Side-chain swaps in a minibinder against a bacterial pathogenicity island protein

The target was a bacterial pathogenicity island protein, or possibly one domain of it: MQKNVIDRKAYQQSKVSEYELLTKYNPKYINSKIKTAQTHIAEMYHMNTSITTCDDILGVVSISYPVDKLVIWITDTKNNLQRFKDDSTINLDNLKQVLTTYTQDEQQQVVRYMQSHGRIKPHELIERLQVDLYNINHNKPLTQADKPQYAMVV

The starting design was a 73-residue minibinder: QSEAEEIRDAGLSPLHKHGAFVLYLNFGPRAPEILAQDPDLSPETRRRMRRLMRVYARYILGPDDDLDIYDDN

Predicted complex (target, then binder):
Amino acid sequence: MQKNVIDRKAYQQSKVSEYELLTKYNPKYINSKIKTAQTHIAEMYHMNTSITTCDDILGVVSISYPVDKLVIWITDTKNNLQRFKDDSTINLDNLKQVLTTYTQDEQQQVVRYMQSHGRIKPHELIERLQVDLYNINHNKPLTQADKPQYAMVV
Amino acid sequence: QSEAEEIRDAGLSPLHKHGAFVLYLNFGPRAPEILAQDPDLSPETRRRMRRLMRVYARYILGPDDDLDIYDDN
């Protein structure tokens, strides 16, 4: 009947973005973000609920933050951190699955790329990784699906 | 100086510390742009929040990364 005239709107990249690669699929970034979030949560427990200010007439006056608002912020932050941990586990498992089809040298290049936050970029290999991660997320074959997997590789 | 000490010493209210943290976690490198567009913050508060975002970026991305986007202008 009527064809989809919104082909340009449905036009999507068939690869994971480099931003996603360096954040959602980067173990160094993930671990550092978790550690920073845990440090912030710990500091929220120690934030002063009373702050001393000067009153124009009376001099020094204490101001208190509502404890229930701070508890809400802590709870929300913990829940968001747990969701991030859960999502990161899925993403890193997908990365591991993709990398089983890569040689050890290629895996080392990916690790170096991730640890340098993209500064050391083997362009063709990273493009392949972007496509393979998109494909595994959409249940499509990897670019070298007919190649034996390196099941016992590190 | 530890990350906890830098958070503590940011010179920000608990509200603005949490705001800087949430903006940075959600928007990463775009957080300074979003912060600059908020009309309700004083210039001094905005500057201190941006500096705190630089602290988070340094501990998450590492000291060798480009942090110029968090520099004061």

All structures here were modeled rather than measured, so every effect on binding is a prediction.

The binder lay across a mostly helical surface. On its first helix, Glu3 met target Thr36, while Ala4, Ile7 and Arg8 gathered around target Glu43. Its second helix ran from target Met47 and Trp73 past His40 to Lys33, and binder His18 and Tyr56 both hydrogen-bonded to that His40. On the fourth helix, Ile60 and Leu61 rested against target Tyr29, and in the loop beyond, Asp65 formed a salt bridge with target Arg119. Each trial was compared with the parent, meaning the best design so far.

Trial 1. Ile60Phe replaced a binder side chain nestled among target Tyr29, Ser32, Lys33 and Thr36. The swap was computed to be strongly unfavorable. No reliable bound arrangement emerged, perhaps because a rigid ring fitted poorly so close to the target helix.

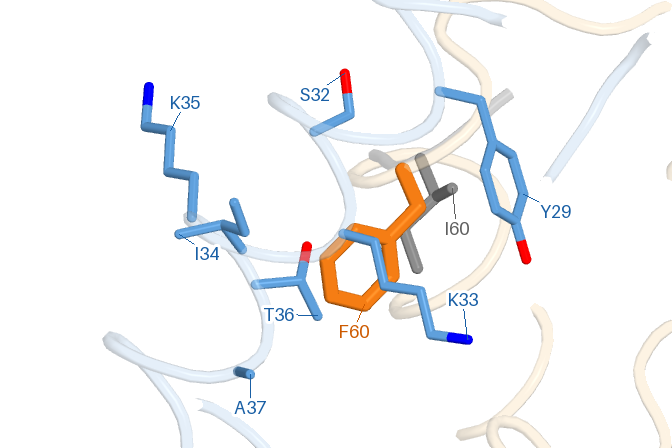
Ile60Phe laid onto the parent's pose, with the old side chain gray, the new one orange and target residues, including Tyr29, Lys33 and Thr36, blue. These views use one predicted model apiece and draw its polar contacts as dashes; the discussion ignores those that don't recur across predictions.

Trial 2. Leu15Lys put a charge on the second helix, where leucine had leaned on target Trp73. This was computed to be highly unfavorable. The binder could not be placed with confidence, leaving no contacts to explain the loss.

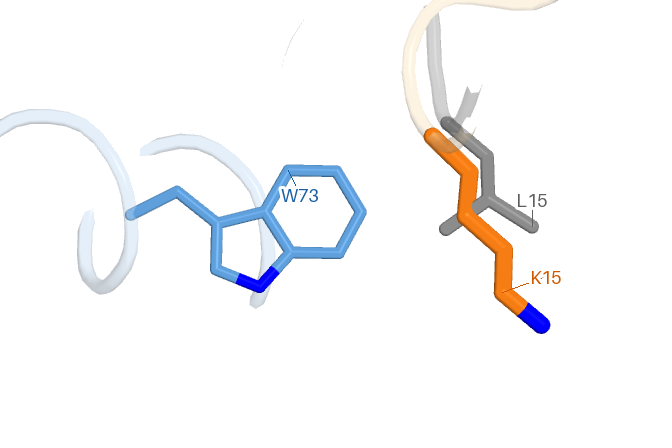
Leu15Lys beside target Trp73.

Trial 3. Ala4Lys/Asp64Glu changed an alanine lying against target Glu43 and a loop aspartate that grazed target Arg119. The pair was computed to be very unfavorable, with no dependable pose. Lysine may have been too large despite complementing the glutamate's charge, but the two swaps were not separated.

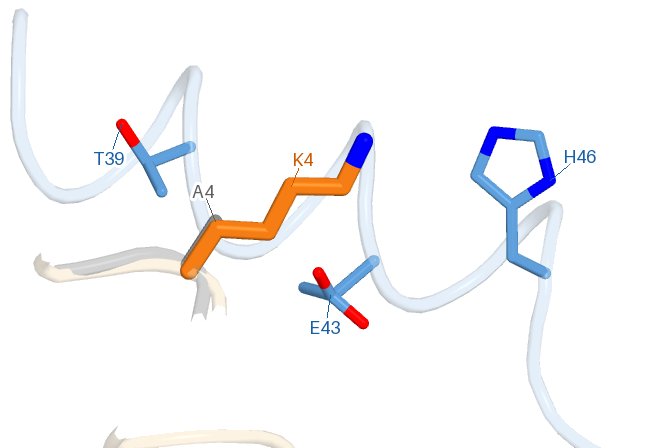
Ala4Lys with target Thr39, Glu43 and His46.

Trial 4. Ala4Leu gave the same position, next to target Glu43, a larger nonpolar side chain. It was computed to be strongly unfavorable, and the binding mode became uncertain. The first helix probably approached the target too closely to admit much more than a methyl group.

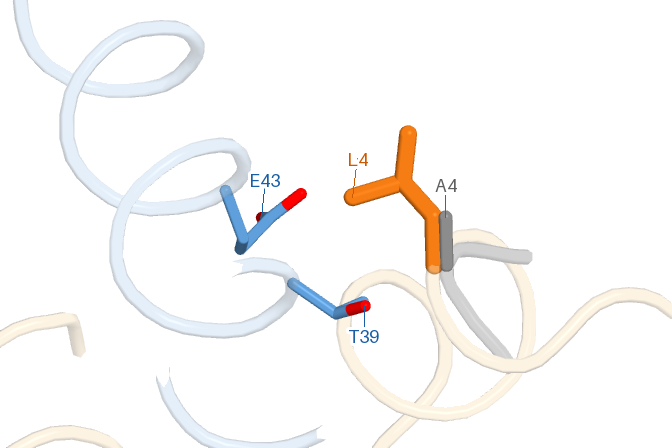
Ala4Leu with target Thr39 and Glu43.

Trial 5. In Ile7Leu/Phe21Met, the original isoleucine had touched target Glu43, and the phenylalanine had covered target Ala37, His40 and Thr77. Together the swaps were computed to be highly unfavorable. No convincing complex formed in the model. Both positions stayed hydrophobic, which suggested that shape mattered at one or both.

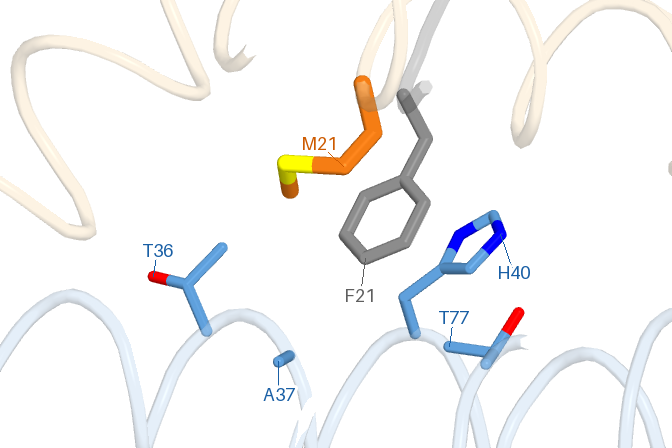
Phe21Met laid onto the parent's pose, near target Ala37, His40 and Thr77.

Trial 6. Glu3Met/Leu15Lys replaced the glutamate hydrogen-bonded to target Thr36 and the leucine on target Trp73. The combination was computed to be favorable and became the parent. Met3 lay against target Thr36 and Thr39, while Lys15 kept the Trp73 contact. Since Leu15Lys alone had fared badly, the gain pointed to Met3, whose nonpolar chain plausibly suited the threonine methyl groups. Lysine can rest its hydrocarbon stem on a ring, but the contacts did not reveal why it was tolerated only here.

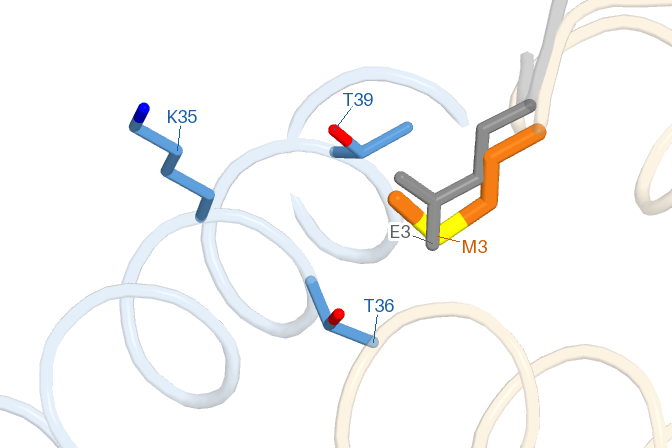
Glu3Met with target Lys35, Thr36 and Thr39.

Trial 7. Asp65Ala trimmed a loop residue that, in this parent, only brushed target His117 and no longer held its salt bridge. Computed to be favorable, the swap was carried forward. Ala65 made just a glancing contact with target Arg119, so packing did not account for the gain. Shedding an unpaired charge may have helped.

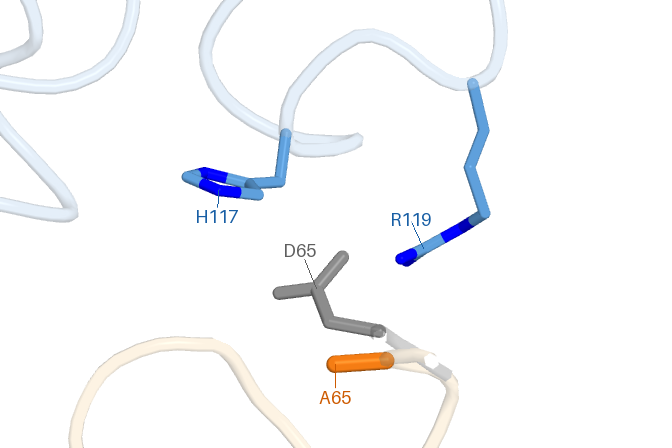
Asp65Ala near target His117 and Arg119.

Trial 8. Ala4Asn/His18Thr altered the alanine by target Glu43 and the histidine that hydrogen-bonded to target His40 while touching Met44 and Trp73. The result was computed to be very unfavorable, and no trustworthy pose was found. Threonine was probably too short to do the histidine's work, though crowding at position 4 could also have been responsible.

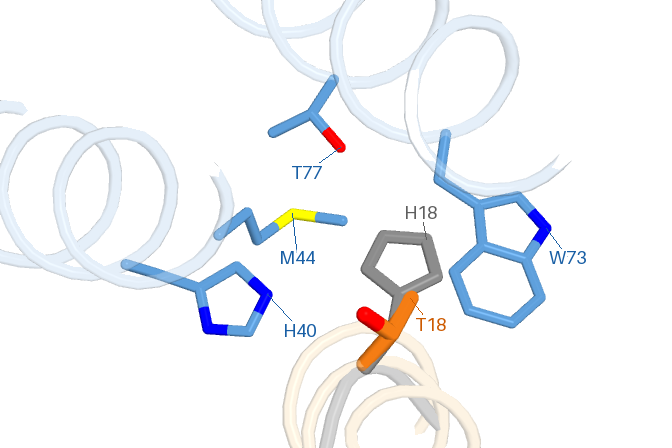
His18Thr laid onto the parent's pose, near target His40, Met44 and Trp73.

Trial 9. Leu25Met exchanged a branched side chain resting on target Lys33 for a longer, unbranched one. This swap was computed to be favorable and joined the parent. Met25 kept that contact, added a hydrogen bond to Lys33 involving the backbone, and reached target Thr36. Its flexibility likely allowed a closer fit along the helix.

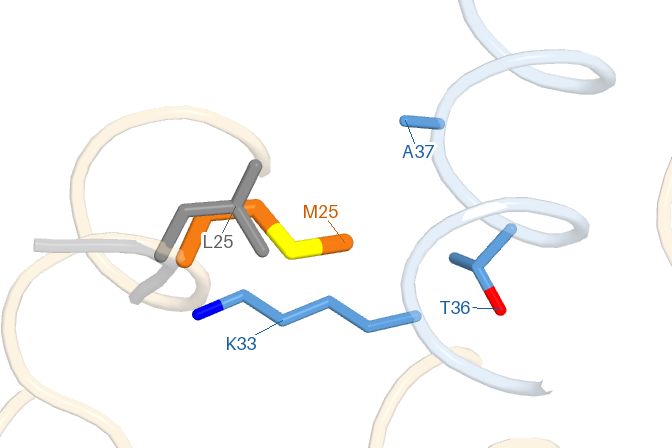
Leu25Met with target Lys33, Thr36 and Ala37.

Trial 10. Lys17Ile removed the charge from a binder position lying against target Met47. The effect was computed to be roughly neutral, so the parent kept Lys17. Isoleucine touched the same methionine, suggesting that lysine's stem already supplied the useful nonpolar surface.

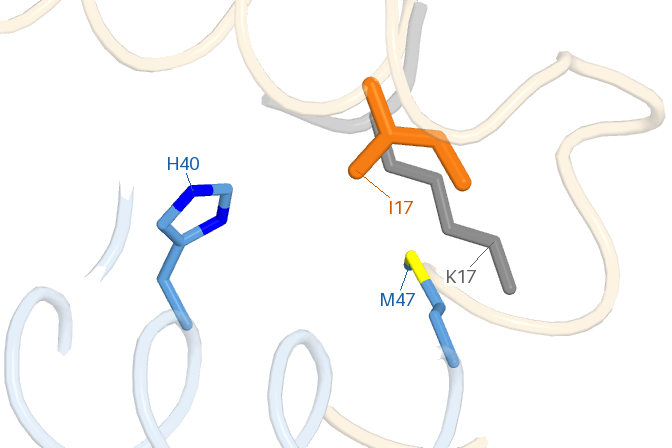
Lys17Ile with target His40 and Met47.

Trial 11. Ile60Phe was made in the current parent, where isoleucine still contacted target Tyr29, Ser32, Lys33 and Thr36. Again it was computed to be strongly unfavorable. The ring kept those neighbors, and binder Ile7 and Phe21 gained contacts with target Thr39 and Thr36, respectively. However, binder Tyr56 lost its hydrogen bond to target His40, and binder Leu61 left target Tyr29. The added bulk apparently displaced more valuable interactions.

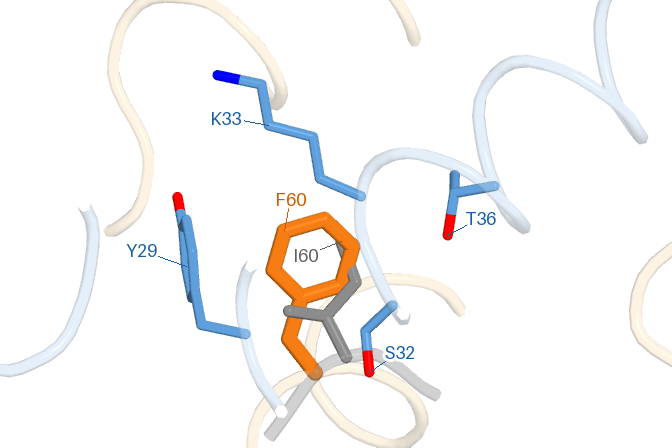
Ile60Phe among target Tyr29, Ser32, Lys33 and Thr36.

Trial 12. Lys17His placed an imidazole where lysine had met target Met47. The change was computed to be highly unfavorable, leaving the binder without a well-defined position. A polar ring may have lacked the aliphatic surface that lysine and isoleucine both offered.

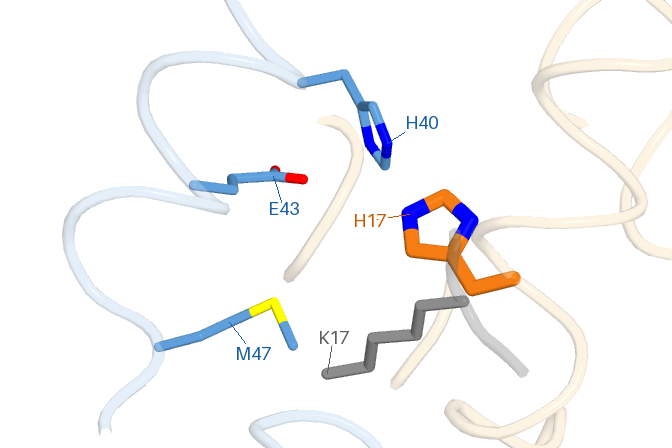
Lys17His with target His40, Glu43 and Met47.

Trial 13. Met3Leu introduced a branch into the side chain spanning target Thr36 and Thr39. It was computed to make little difference, and Met3 stayed. Leucine reached both threonines, and binder Ile7 also picked up Thr39, so either nonpolar chain seemed adequate.

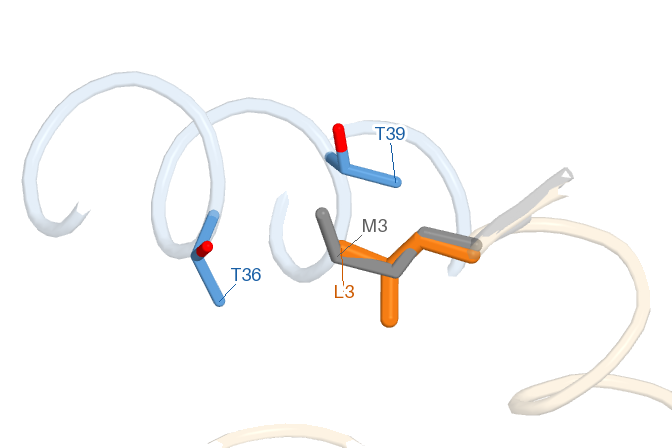
Met3Leu with target Thr36 and Thr39.

Trial 14. Phe21Asn substituted a small amide for the ring covering target Ala37, His40 and Thr77. This was computed to be very unfavorable. Asn21 retained only the His40 contact, and binder His18 lost its hydrogen bond to that residue. The ring probably both filled this patch and steadied the polar contact next door.

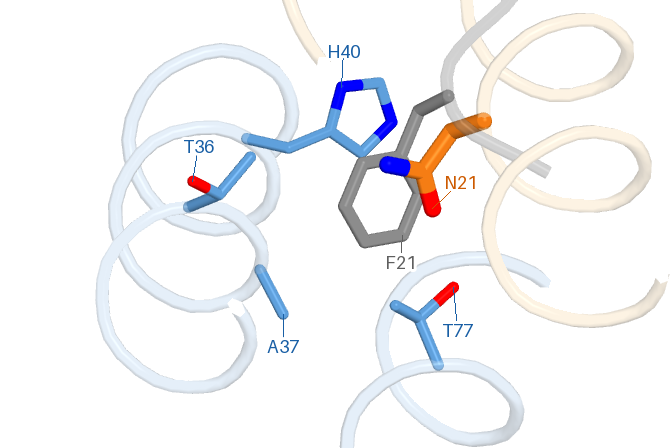
Phe21Asn with target Thr36, Ala37, His40 and Thr77.

Trial 15. Met3Arg/Met25Phe replaced one methionine on target Thr36 and Thr39 and another on target Lys33 and Thr36. The double swap was computed to be strongly unfavorable. Arg3 made no lasting contact, while Phe25 kept its Lys33 interactions and traded Thr36 for target Ala37 and Phe84. Binder Ile7 gained target Thr39, and binder Pro14 gained target Ile51. Lost packing around Thr36 may have outweighed these additions, though neither swap could be blamed alone.

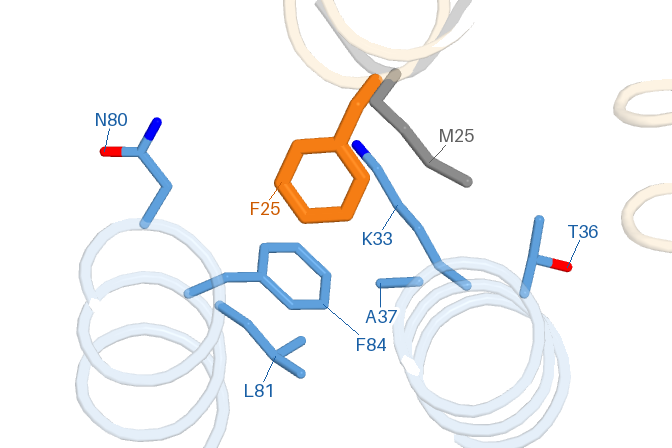
Met25Phe with target Lys33, Thr36, Ala37 and Phe84.

Trial 16. Leu61Lys changed a residue that sat against target Tyr29 and His117, with a backbone hydrogen bond to the latter. Computed to be highly unfavorable, it yielded no reliable complex. A charged tip was presumably a poor substitute for leucine's compact surface beside those rings.

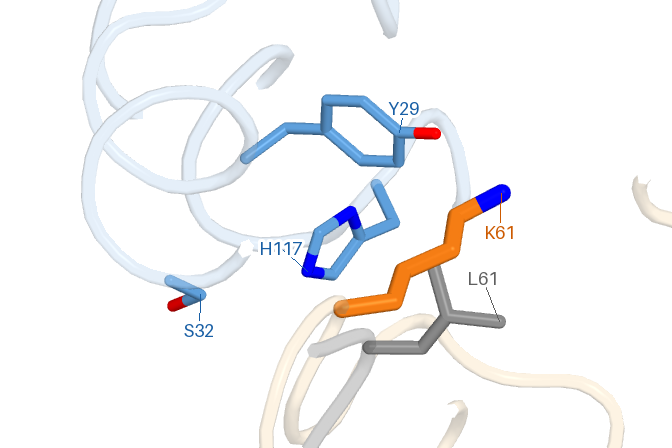
Leu61Lys laid onto the parent's pose, near target Tyr29, Ser32 and His117.

Trial 17. Asp9Glu/Ile60Met altered an aspartate with no persistent target contact and the isoleucine among target Tyr29, Ser32, Lys33 and Thr36. The pair was computed to be about neutral and was not kept. Glu9 remained unengaged, and Met60 preserved the isoleucine's contacts, probably by flexing where phenylalanine could not.

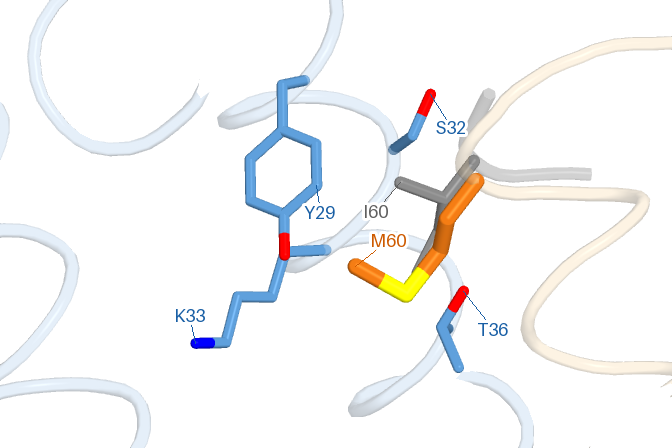
Ile60Met among target Tyr29, Ser32, Lys33 and Thr36.

The best design carried Glu3Met/Leu15Lys/Leu25Met/Asp65Ala. It was computed to be far more favorable than the start and had a confidently predicted interface. Its sequence was: QSMAEEIRDAGLSPKHKHGAFVLYMNFGPRAPEILAQDPDLSPETRRRMRRLMRVYARYILGPDADLDIYDDN

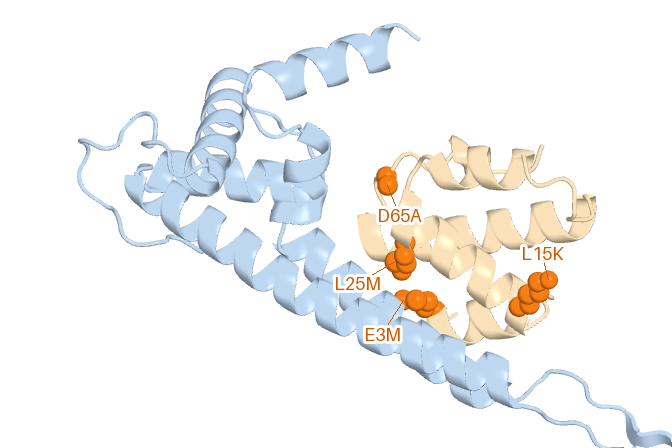
The final complex, with the target pale blue, the binder pale orange and side chains that differ from the start as orange spheres.

For this target, the predictions favored aliphatic side chains along the helix bearing Tyr29, Lys33, Thr36 and Thr39: methionine or leucine at binder position 3, methionine at 25, isoleucine or methionine at 60, and leucine at 61. Around target His40, they favored keeping the binder's aromatic Phe21 and the hydrogen bonds from His18 and Tyr56. Target Glu43 was best met by a small Ala4, alongside Ile7 and the salt-bridging Arg8. Lysine or isoleucine served at binder position 17, and position 65 did better with alanine than with an acid. The models argued against larger residues at 4, histidine at 17, a small polar residue at 21, phenylalanine at 60 and lysine at 61, while lysine at 15 was accepted only once position 3 was nonpolar.